# Designing a minibinder against a Clostridium YmaF family protein

The target is a YmaF family protein from Clostridium, and the sequence used may be just one domain of it. The site is a glycine-rich stretch of β-strands and their adjoining loops. A 71-residue minibinder lies against it, mainly through its third and fourth helices.

Target sequence: MEKHSHAYSGSTTYNDGHIHHYGGVTAKAKSGVPHCHYMEGTTTYYEDHEHEYCTKTGPVIMLPNGLHYHYFETRVKLADGHIHYISGFTSAD

Starting binder: SEEKEKAIKLFTAIGESESEEKAVALLEEAKKLKGGYSELASNFLSSLQKNKDLPKAQEAAKSFAKELASN

Structure prediction before any mutation:
Amino acid sequence: MEKHSHAYSGSTTYNDGHIHHYGGVTAKAKSGVPHCHYMEGTTTYYEDHEHEYCTKTGPVIMLPNGLHYHYFETRVKLADGHIHYISGFTSAD
Amino acid sequence: SEEKEKAIKLFTAIGESESEEKAVALLEEAKKLKGGYSELASNFLSSLQKNKDLPKAQEAAKSFAKELASN
């Protein structure tokens, strides 16, 4: 079976007086069957800290044109005494 | 900030690159940025090498640059 991935980017929630940015490409998953994607990375720096994240997207959301995308949300790892949340939709593929 | 502006330029260029060789070179340059941009560039490079999917890496880099520019 063919495998694919999705692009993603966004900003974290506003916590502790700031936000971070993030972006990347999901891990691959098999095309044409029910699936989710793992995604992991590190946010941008703000005031000498950053946050790591590692999560799995939600299931396939189909578009009328046959492409699909995924919702994601997770808490980032604790750093500098606080957390943020990330959430959004991946690119359609 | 000045580092953010450098990151916007580099990730835009990565998104507009015409070959894997060029994208890799630009990502290696982005790894010289300070802070989380360096780690993020390393993750992009690792993902590109593992997935061997230049168009997806270009799409992600372009999207990230736009995210930075708007915030």

All structures and binding outcomes here come from computation, not experiment. Edits are always in the binder, and each mutant is made from and compared with the working design, the best one so far.

Mutant 1. The edits are N to D at position 51 and L to Y at position 68. N51, in helix 3, touches target K28 and hydrogen-bonds to it through the backbone, while L68, in helix 4, rests on target H21. The modelled interface is about as good as before, and neither edit is kept. D51 retains the backbone bond but forms no salt bridge with K28, and Y68 also reaches target T44 without evident benefit.

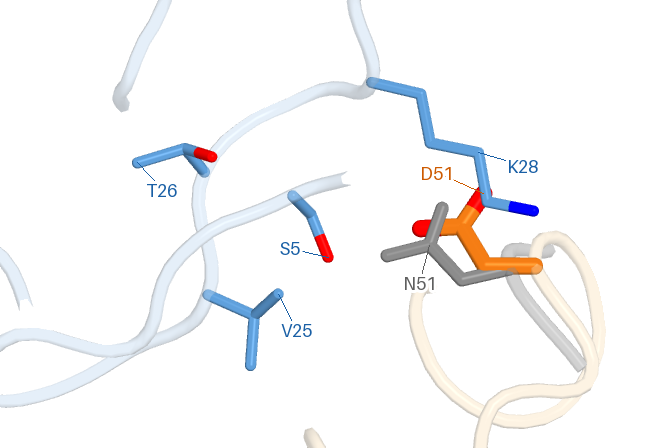
N to D at position 51 near target V25, T26 and K28, with the old side chain gray, the new one orange and target residues blue. Dashes in these pictures mark polar contacts in a single prediction; only those that persist from model to model count as bonds in the text.

Mutant 2. L to Y at position 40 replaces a helix 3 leucine lying against target Y22. Predicted affinity falls sharply, and the leucine stays. The binder can no longer be placed with confidence, so there are no new contacts to interpret. A rigid ring may be too bulky here.

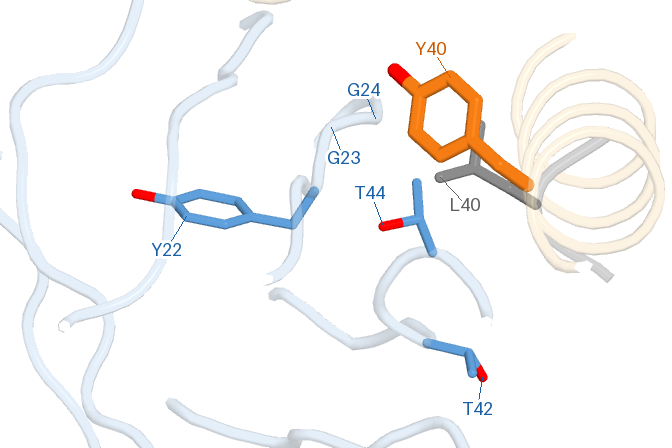
L to Y at position 40, with target Y22, G23, T42 and T44.

Mutant 3. E to K at position 39 comes with E to T at position 67. E39, in helix 3, touches target T42 and sits near the like-charged target E50. E67, in helix 4, contacts target G10 and hydrogen-bonds to S11. The modelled interface improves, and this becomes the working design. K39 forms a salt bridge with E50, while T67 hydrogen-bonds to target S9 and lies against G10 and H21. Turning repulsion into attraction is a plausible cause, though this mutant cannot separate the edits.

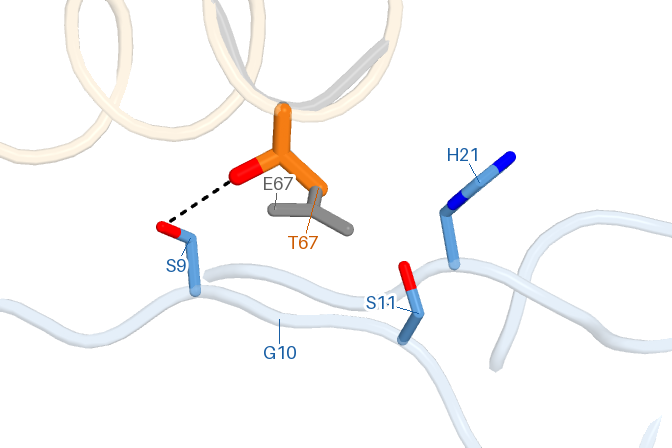
E to T at position 67, with target S9, G10, S11 and H21.

Mutant 4. N to L at position 71 alters the binder's last residue, which leans on target H21. This is expected to reduce affinity greatly and is dropped. Leucine touches the same histidine, so the contacts do not explain the loss. An exposed chain end may simply suit a polar amide better.

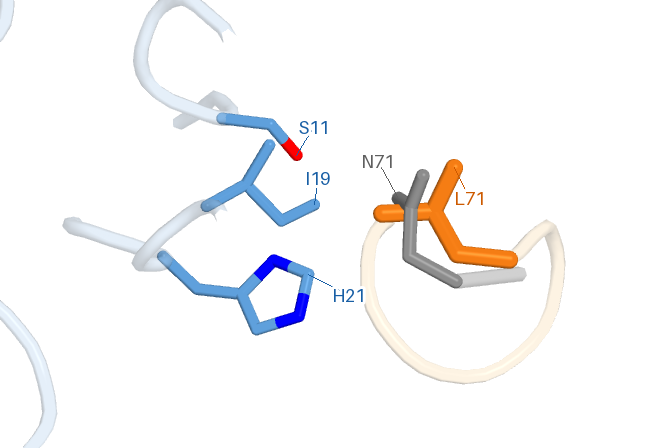
N to L at position 71, with target S11, I19 and H21.

Mutant 5. The edit is L to W at position 40, where leucine now only grazes target G23, T42 and T44. The modelled interface deteriorates, so the working design stands. W40 lies on G23 and hydrogen-bonds to its backbone, but binder F44 loses G23 and binder K56 loses its bond to the target S5 backbone. The large ring seems to gain its contacts at the expense of others.

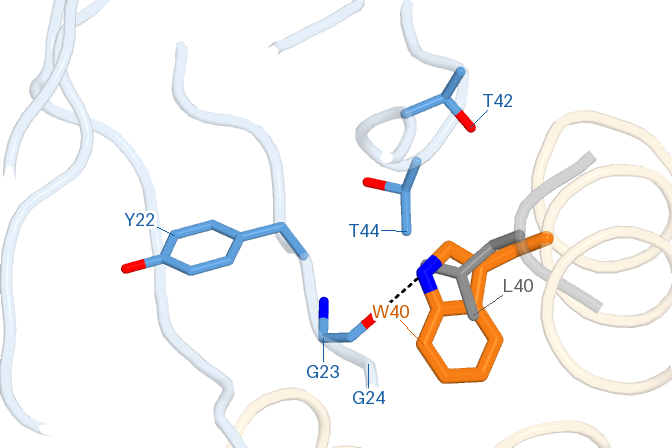
L to W at position 40, with target G23, T42 and T44.

Mutant 6. G to A at position 36 is paired with F to S at position 64. G36, in a loop, brushes target T43, Y45 and E50, and F64, in helix 4, covers target H21, Y22, G23 and T44. Predicted affinity is essentially unchanged, and the pair is not adopted. S64 makes little contact, but A36 forms a backbone-to-backbone hydrogen bond with Y45, binder L40 settles onto Y22 and T44, and binder N43 bonds to the G23 backbone. These gains may offset the missing ring.

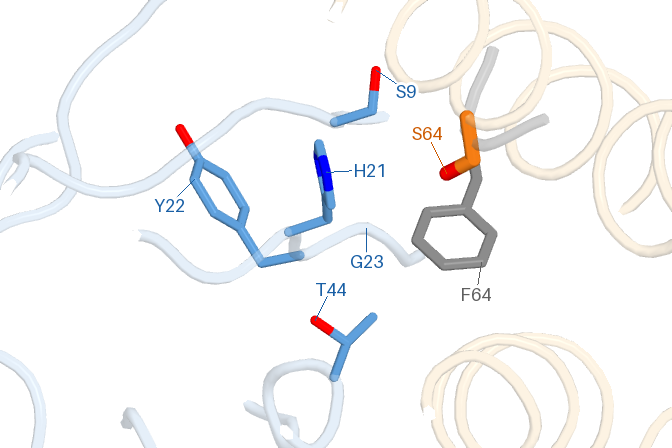
F to S at position 64, with target H21, Y22, G23 and T44.

Mutant 7. F to T at position 44 removes a helix 3 ring lying over target G23 and G24. The modelled interface deteriorates badly, and phenylalanine is retained. Threonine hardly reaches G24, and binder F64 loses target H21 and Y22, although binder L40 and S47 gain contacts. Glycines leave a strand's backbone exposed, and a flat ring probably covers it far better than a short side chain.

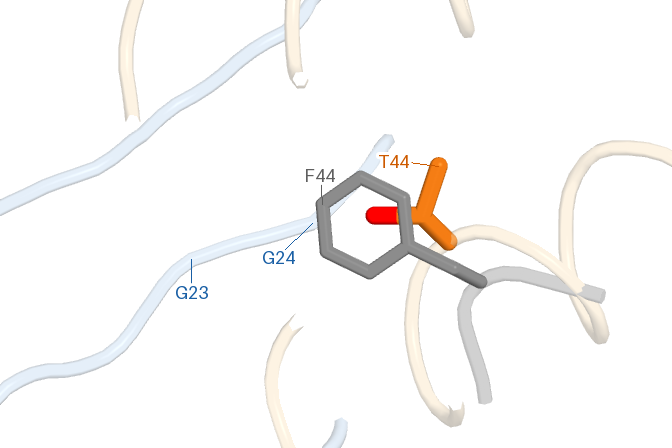
F to T at position 44, with target G23 and G24.

Mutant 8. The edits are E to D at position 3 and T to E at position 67. E3, in helix 1, has no lasting target contact, whereas T67 bonds to target S9 and touches G10 and H21. No real change in affinity is predicted, and both are set aside. D3 stays off the interface, and E67 hydrogen-bonds to target S11 and H21. Since glutamate serves about as well as threonine, K39 likely supplied the gain in mutant 3.

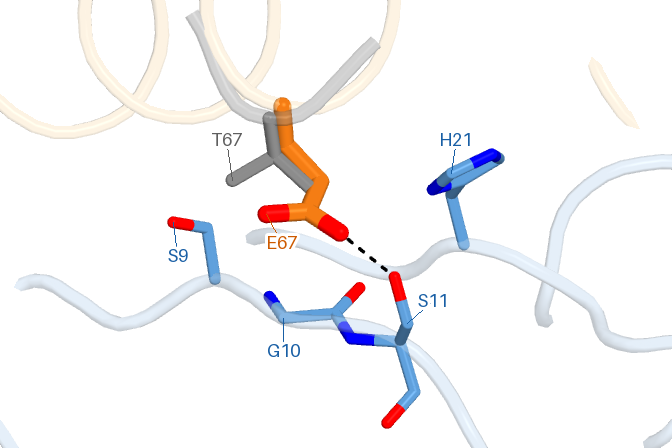
T to E at position 67, with target S9, G10, S11 and H21.

Mutant 9. F to A at position 64, made alone, takes away the ring covering target H21, Y22, G23 and T44. The edit is expected to reduce affinity and is discarded. Alanine only skims target S9, and binder T67 loses H21. Binder L40 and N43 gain the same contacts as in mutant 6. The ring therefore appears useful, and either A36 or the serine may have made up for its absence there.

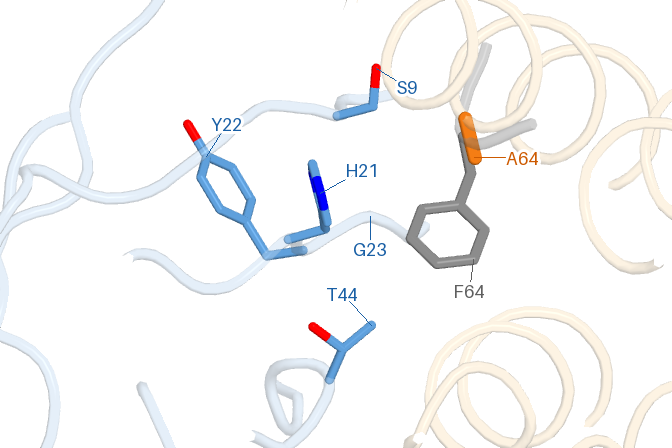
F to A at position 64, with target S9, H21, Y22 and G23.

Mutant 10. L to I at position 40 reshapes the side chain that sits loosely by target G23, T42 and T44. The modelled interface improves, and I40 joins the working design. Isoleucine packs against target T44. Its branch lies closer to the backbone, which probably lets it fill this space without the bulk of a ring.

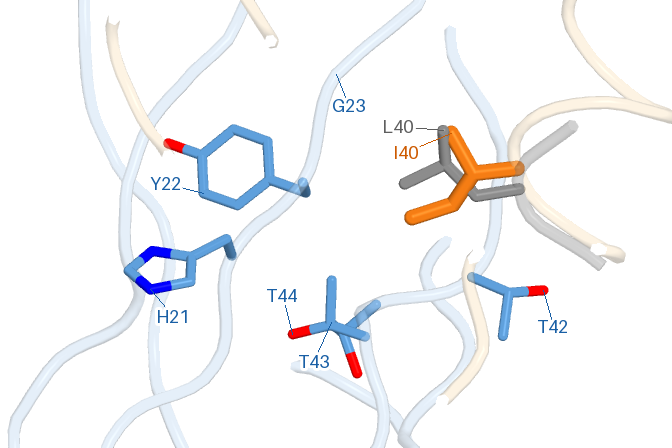
L to I at position 40, with target G23, T42 and T44.

Mutant 11. A to N at position 57 enlarges a helix 4 residue in faint contact with target V25. Predicted affinity drops, so alanine stays. Asparagine engages V25 no better, while binder F44 and F64 both lose target G23 and binder T67 loses H21. The larger polar group may shift how the helices sit.

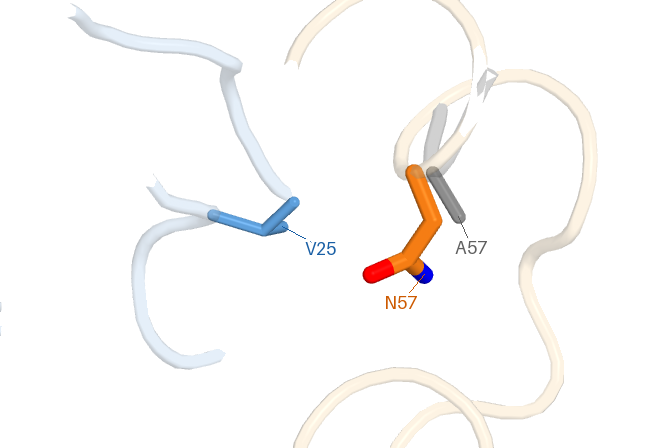
A to N at position 57, with target V25.

Mutant 12. I to S at position 40 shortens the side chain resting on target T44. The modelled interface deteriorates, and isoleucine is kept. S40 hydrogen-bonds to the backbone of target T42, and binder N43 to that of target E40. These bonds apparently do not repay the lost nonpolar packing.

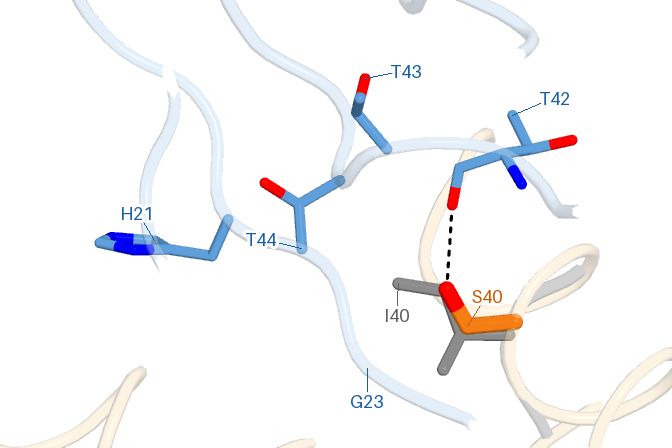
I to S at position 40, with target T42, T43 and T44.

Mutant 13. K to E at position 39 accompanies T to K at position 67. K39 has the salt bridge to target E50, and T67 contacts target S9, G10 and H21. Together the edits are expected to reduce affinity, and neither is carried forward. E39 again faces a like charge, and K67 keeps only G10. The result fits a preference for positive charge near E50, but either edit could contribute.

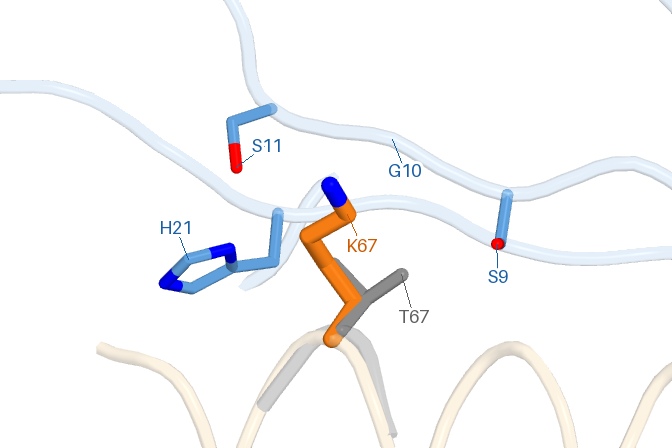
T to K at position 67, with target S9, G10 and H21.

Mutant 14. The edits are D to S at position 53 and S to N at position 63. D53, in a loop, just reaches target S5, while S63, in helix 4, hydrogen-bonds to target S9 through both backbone and side chain. A large loss of affinity is predicted, and the pair is dropped. S53 has no stable contact and N63 keeps only the backbone bond. Binder K56 also loses target A7, and binder T67 loses H21. Asparagine may be too large this close to the strand, though the loop edit could matter too.

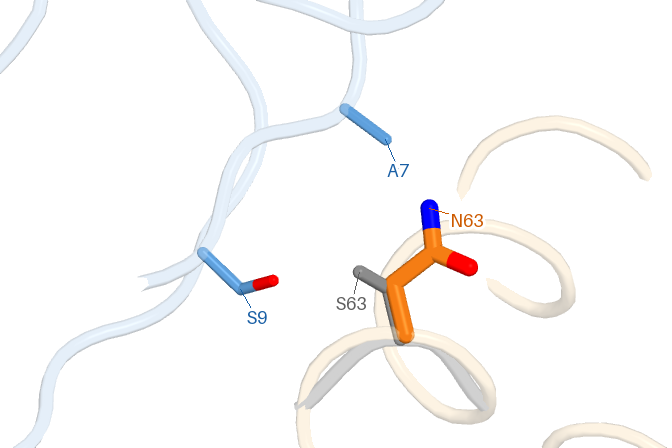
S to N at position 63, with target A7 and S9.

Mutant 15. N to M at position 51 is combined with T to I at position 67. Both old residues make hydrogen bonds, N51 to target K28 and T67 to target S9. The modelled interface deteriorates markedly, leaving the working design as it is. M51 touches target V25 and K28, and I67 touches S9, G10 and H21, but both bonds are gone. Binder I40 also loses target T44, and binder K56 loses A7, suggesting that the binder has shifted.

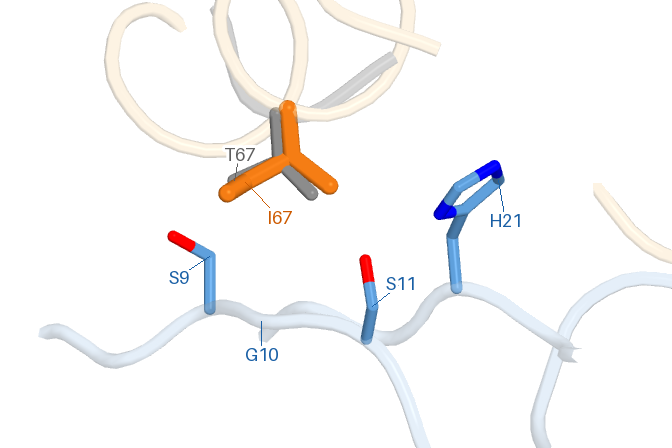
T to I at position 67, with target S9, G10 and H21.

Mutant 16. S to G at position 38 changes a helix 3 residue with no persistent target contact. The edit is expected to enhance affinity and enters the working design. Glycine makes no steady contact either, so the contacts offer no explanation. Extra backbone freedom might help the neighbouring residues settle.

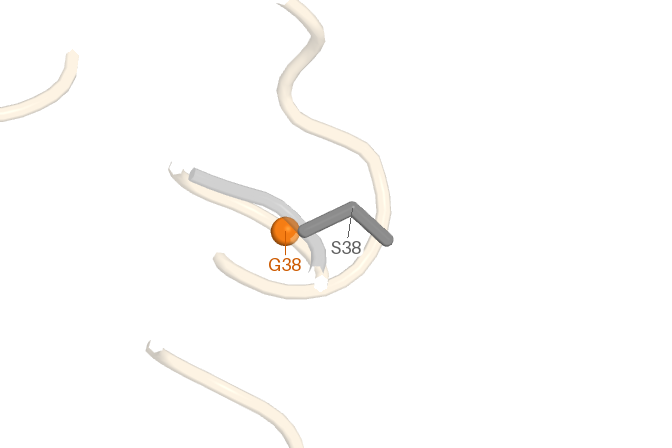
S to G at position 38, with no target residue near enough to draw.

Mutant 17. K to N at position 56 comes with T to H at position 67. K56, in helix 4, runs along target S5, H6, A7 and V25 and forms a salt bridge with target D93. T67 contacts target S9, G10 and H21. The modelled interface deteriorates, and neither edit stays. N56 loses A7 and the salt bridge, while H67 bonds to target S11 instead of S9 and leaves H21. Losing lysine's reach and charge is a likely cost, but the edits are not separated.

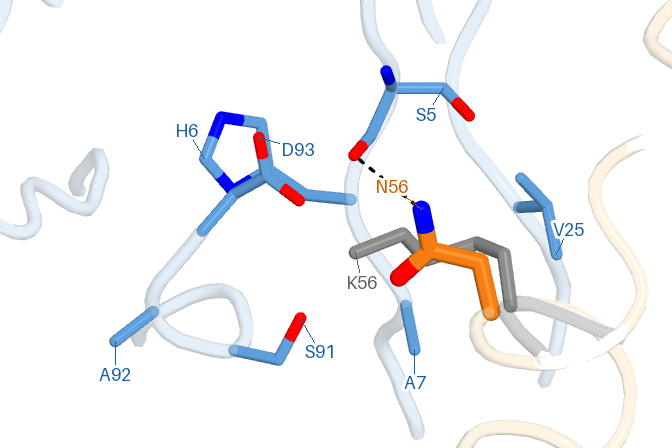
K to N at position 56, with target S5, H6, A7, V25 and D93.

Mutant 18. T to I at position 67, this time alone, removes the hydroxyl that bonds to target S9. Predicted affinity holds roughly steady, and threonine remains. I67 packs against target S9, G10 and H21, though binder S63 loses its backbone bond to S9. The T67 hydrogen bond thus seems dispensable, which points to M51, or the combination, as the problem in mutant 15.

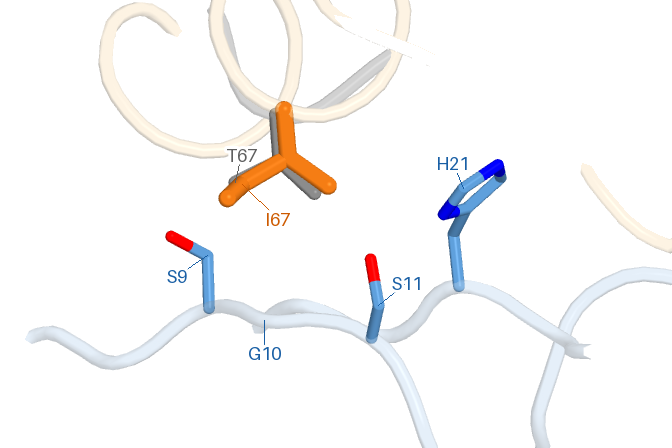
T to I at position 67, with target S9, G10, S11 and H21.

The best design overall is mutant 16. It carries S to G at position 38, E to K at position 39, L to I at position 40 and E to T at position 67. Its modelled interface is confidently placed and far better than the starting one.

Final binder: SEEKEKAIKLFTAIGESESEEKAVALLEEAKKLKGGYGKIASNFLSSLQKNKDLPKAQEAAKSFAKTLASN

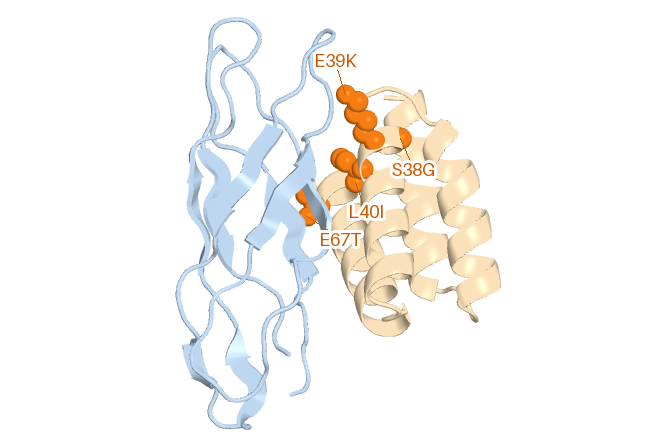
The final complex, with the target pale blue, the binder pale orange and side chains that differ from the start as orange spheres.

The predictions favor a nonpolar centre over the target's strands. Binder F44 covers target G23 and G24, and binder F64 covers H21 to G23, although its loss was tolerated in one paired mutant. Position 40 does best with isoleucine against target T44, with aromatic rings seemingly too large and serine too small.

Around that centre, the predictions favor lysines at binder positions 39 and 56, facing target E50 and D93, a small hydrogen-bonding serine at 63 beside target S9, and asparagine or aspartate at 51 by target K28. These preferences rest on paired edits and are less certain. Single edits support alanine at 57, asparagine at 71 and glycine at 38, while position 67 accepts threonine, glutamate or isoleucine.

The changes to avoid, by these predictions, are shrinking F44, crowding positions 40 and 57, putting leucine at 71 and, probably, placing negative charge beside target E50.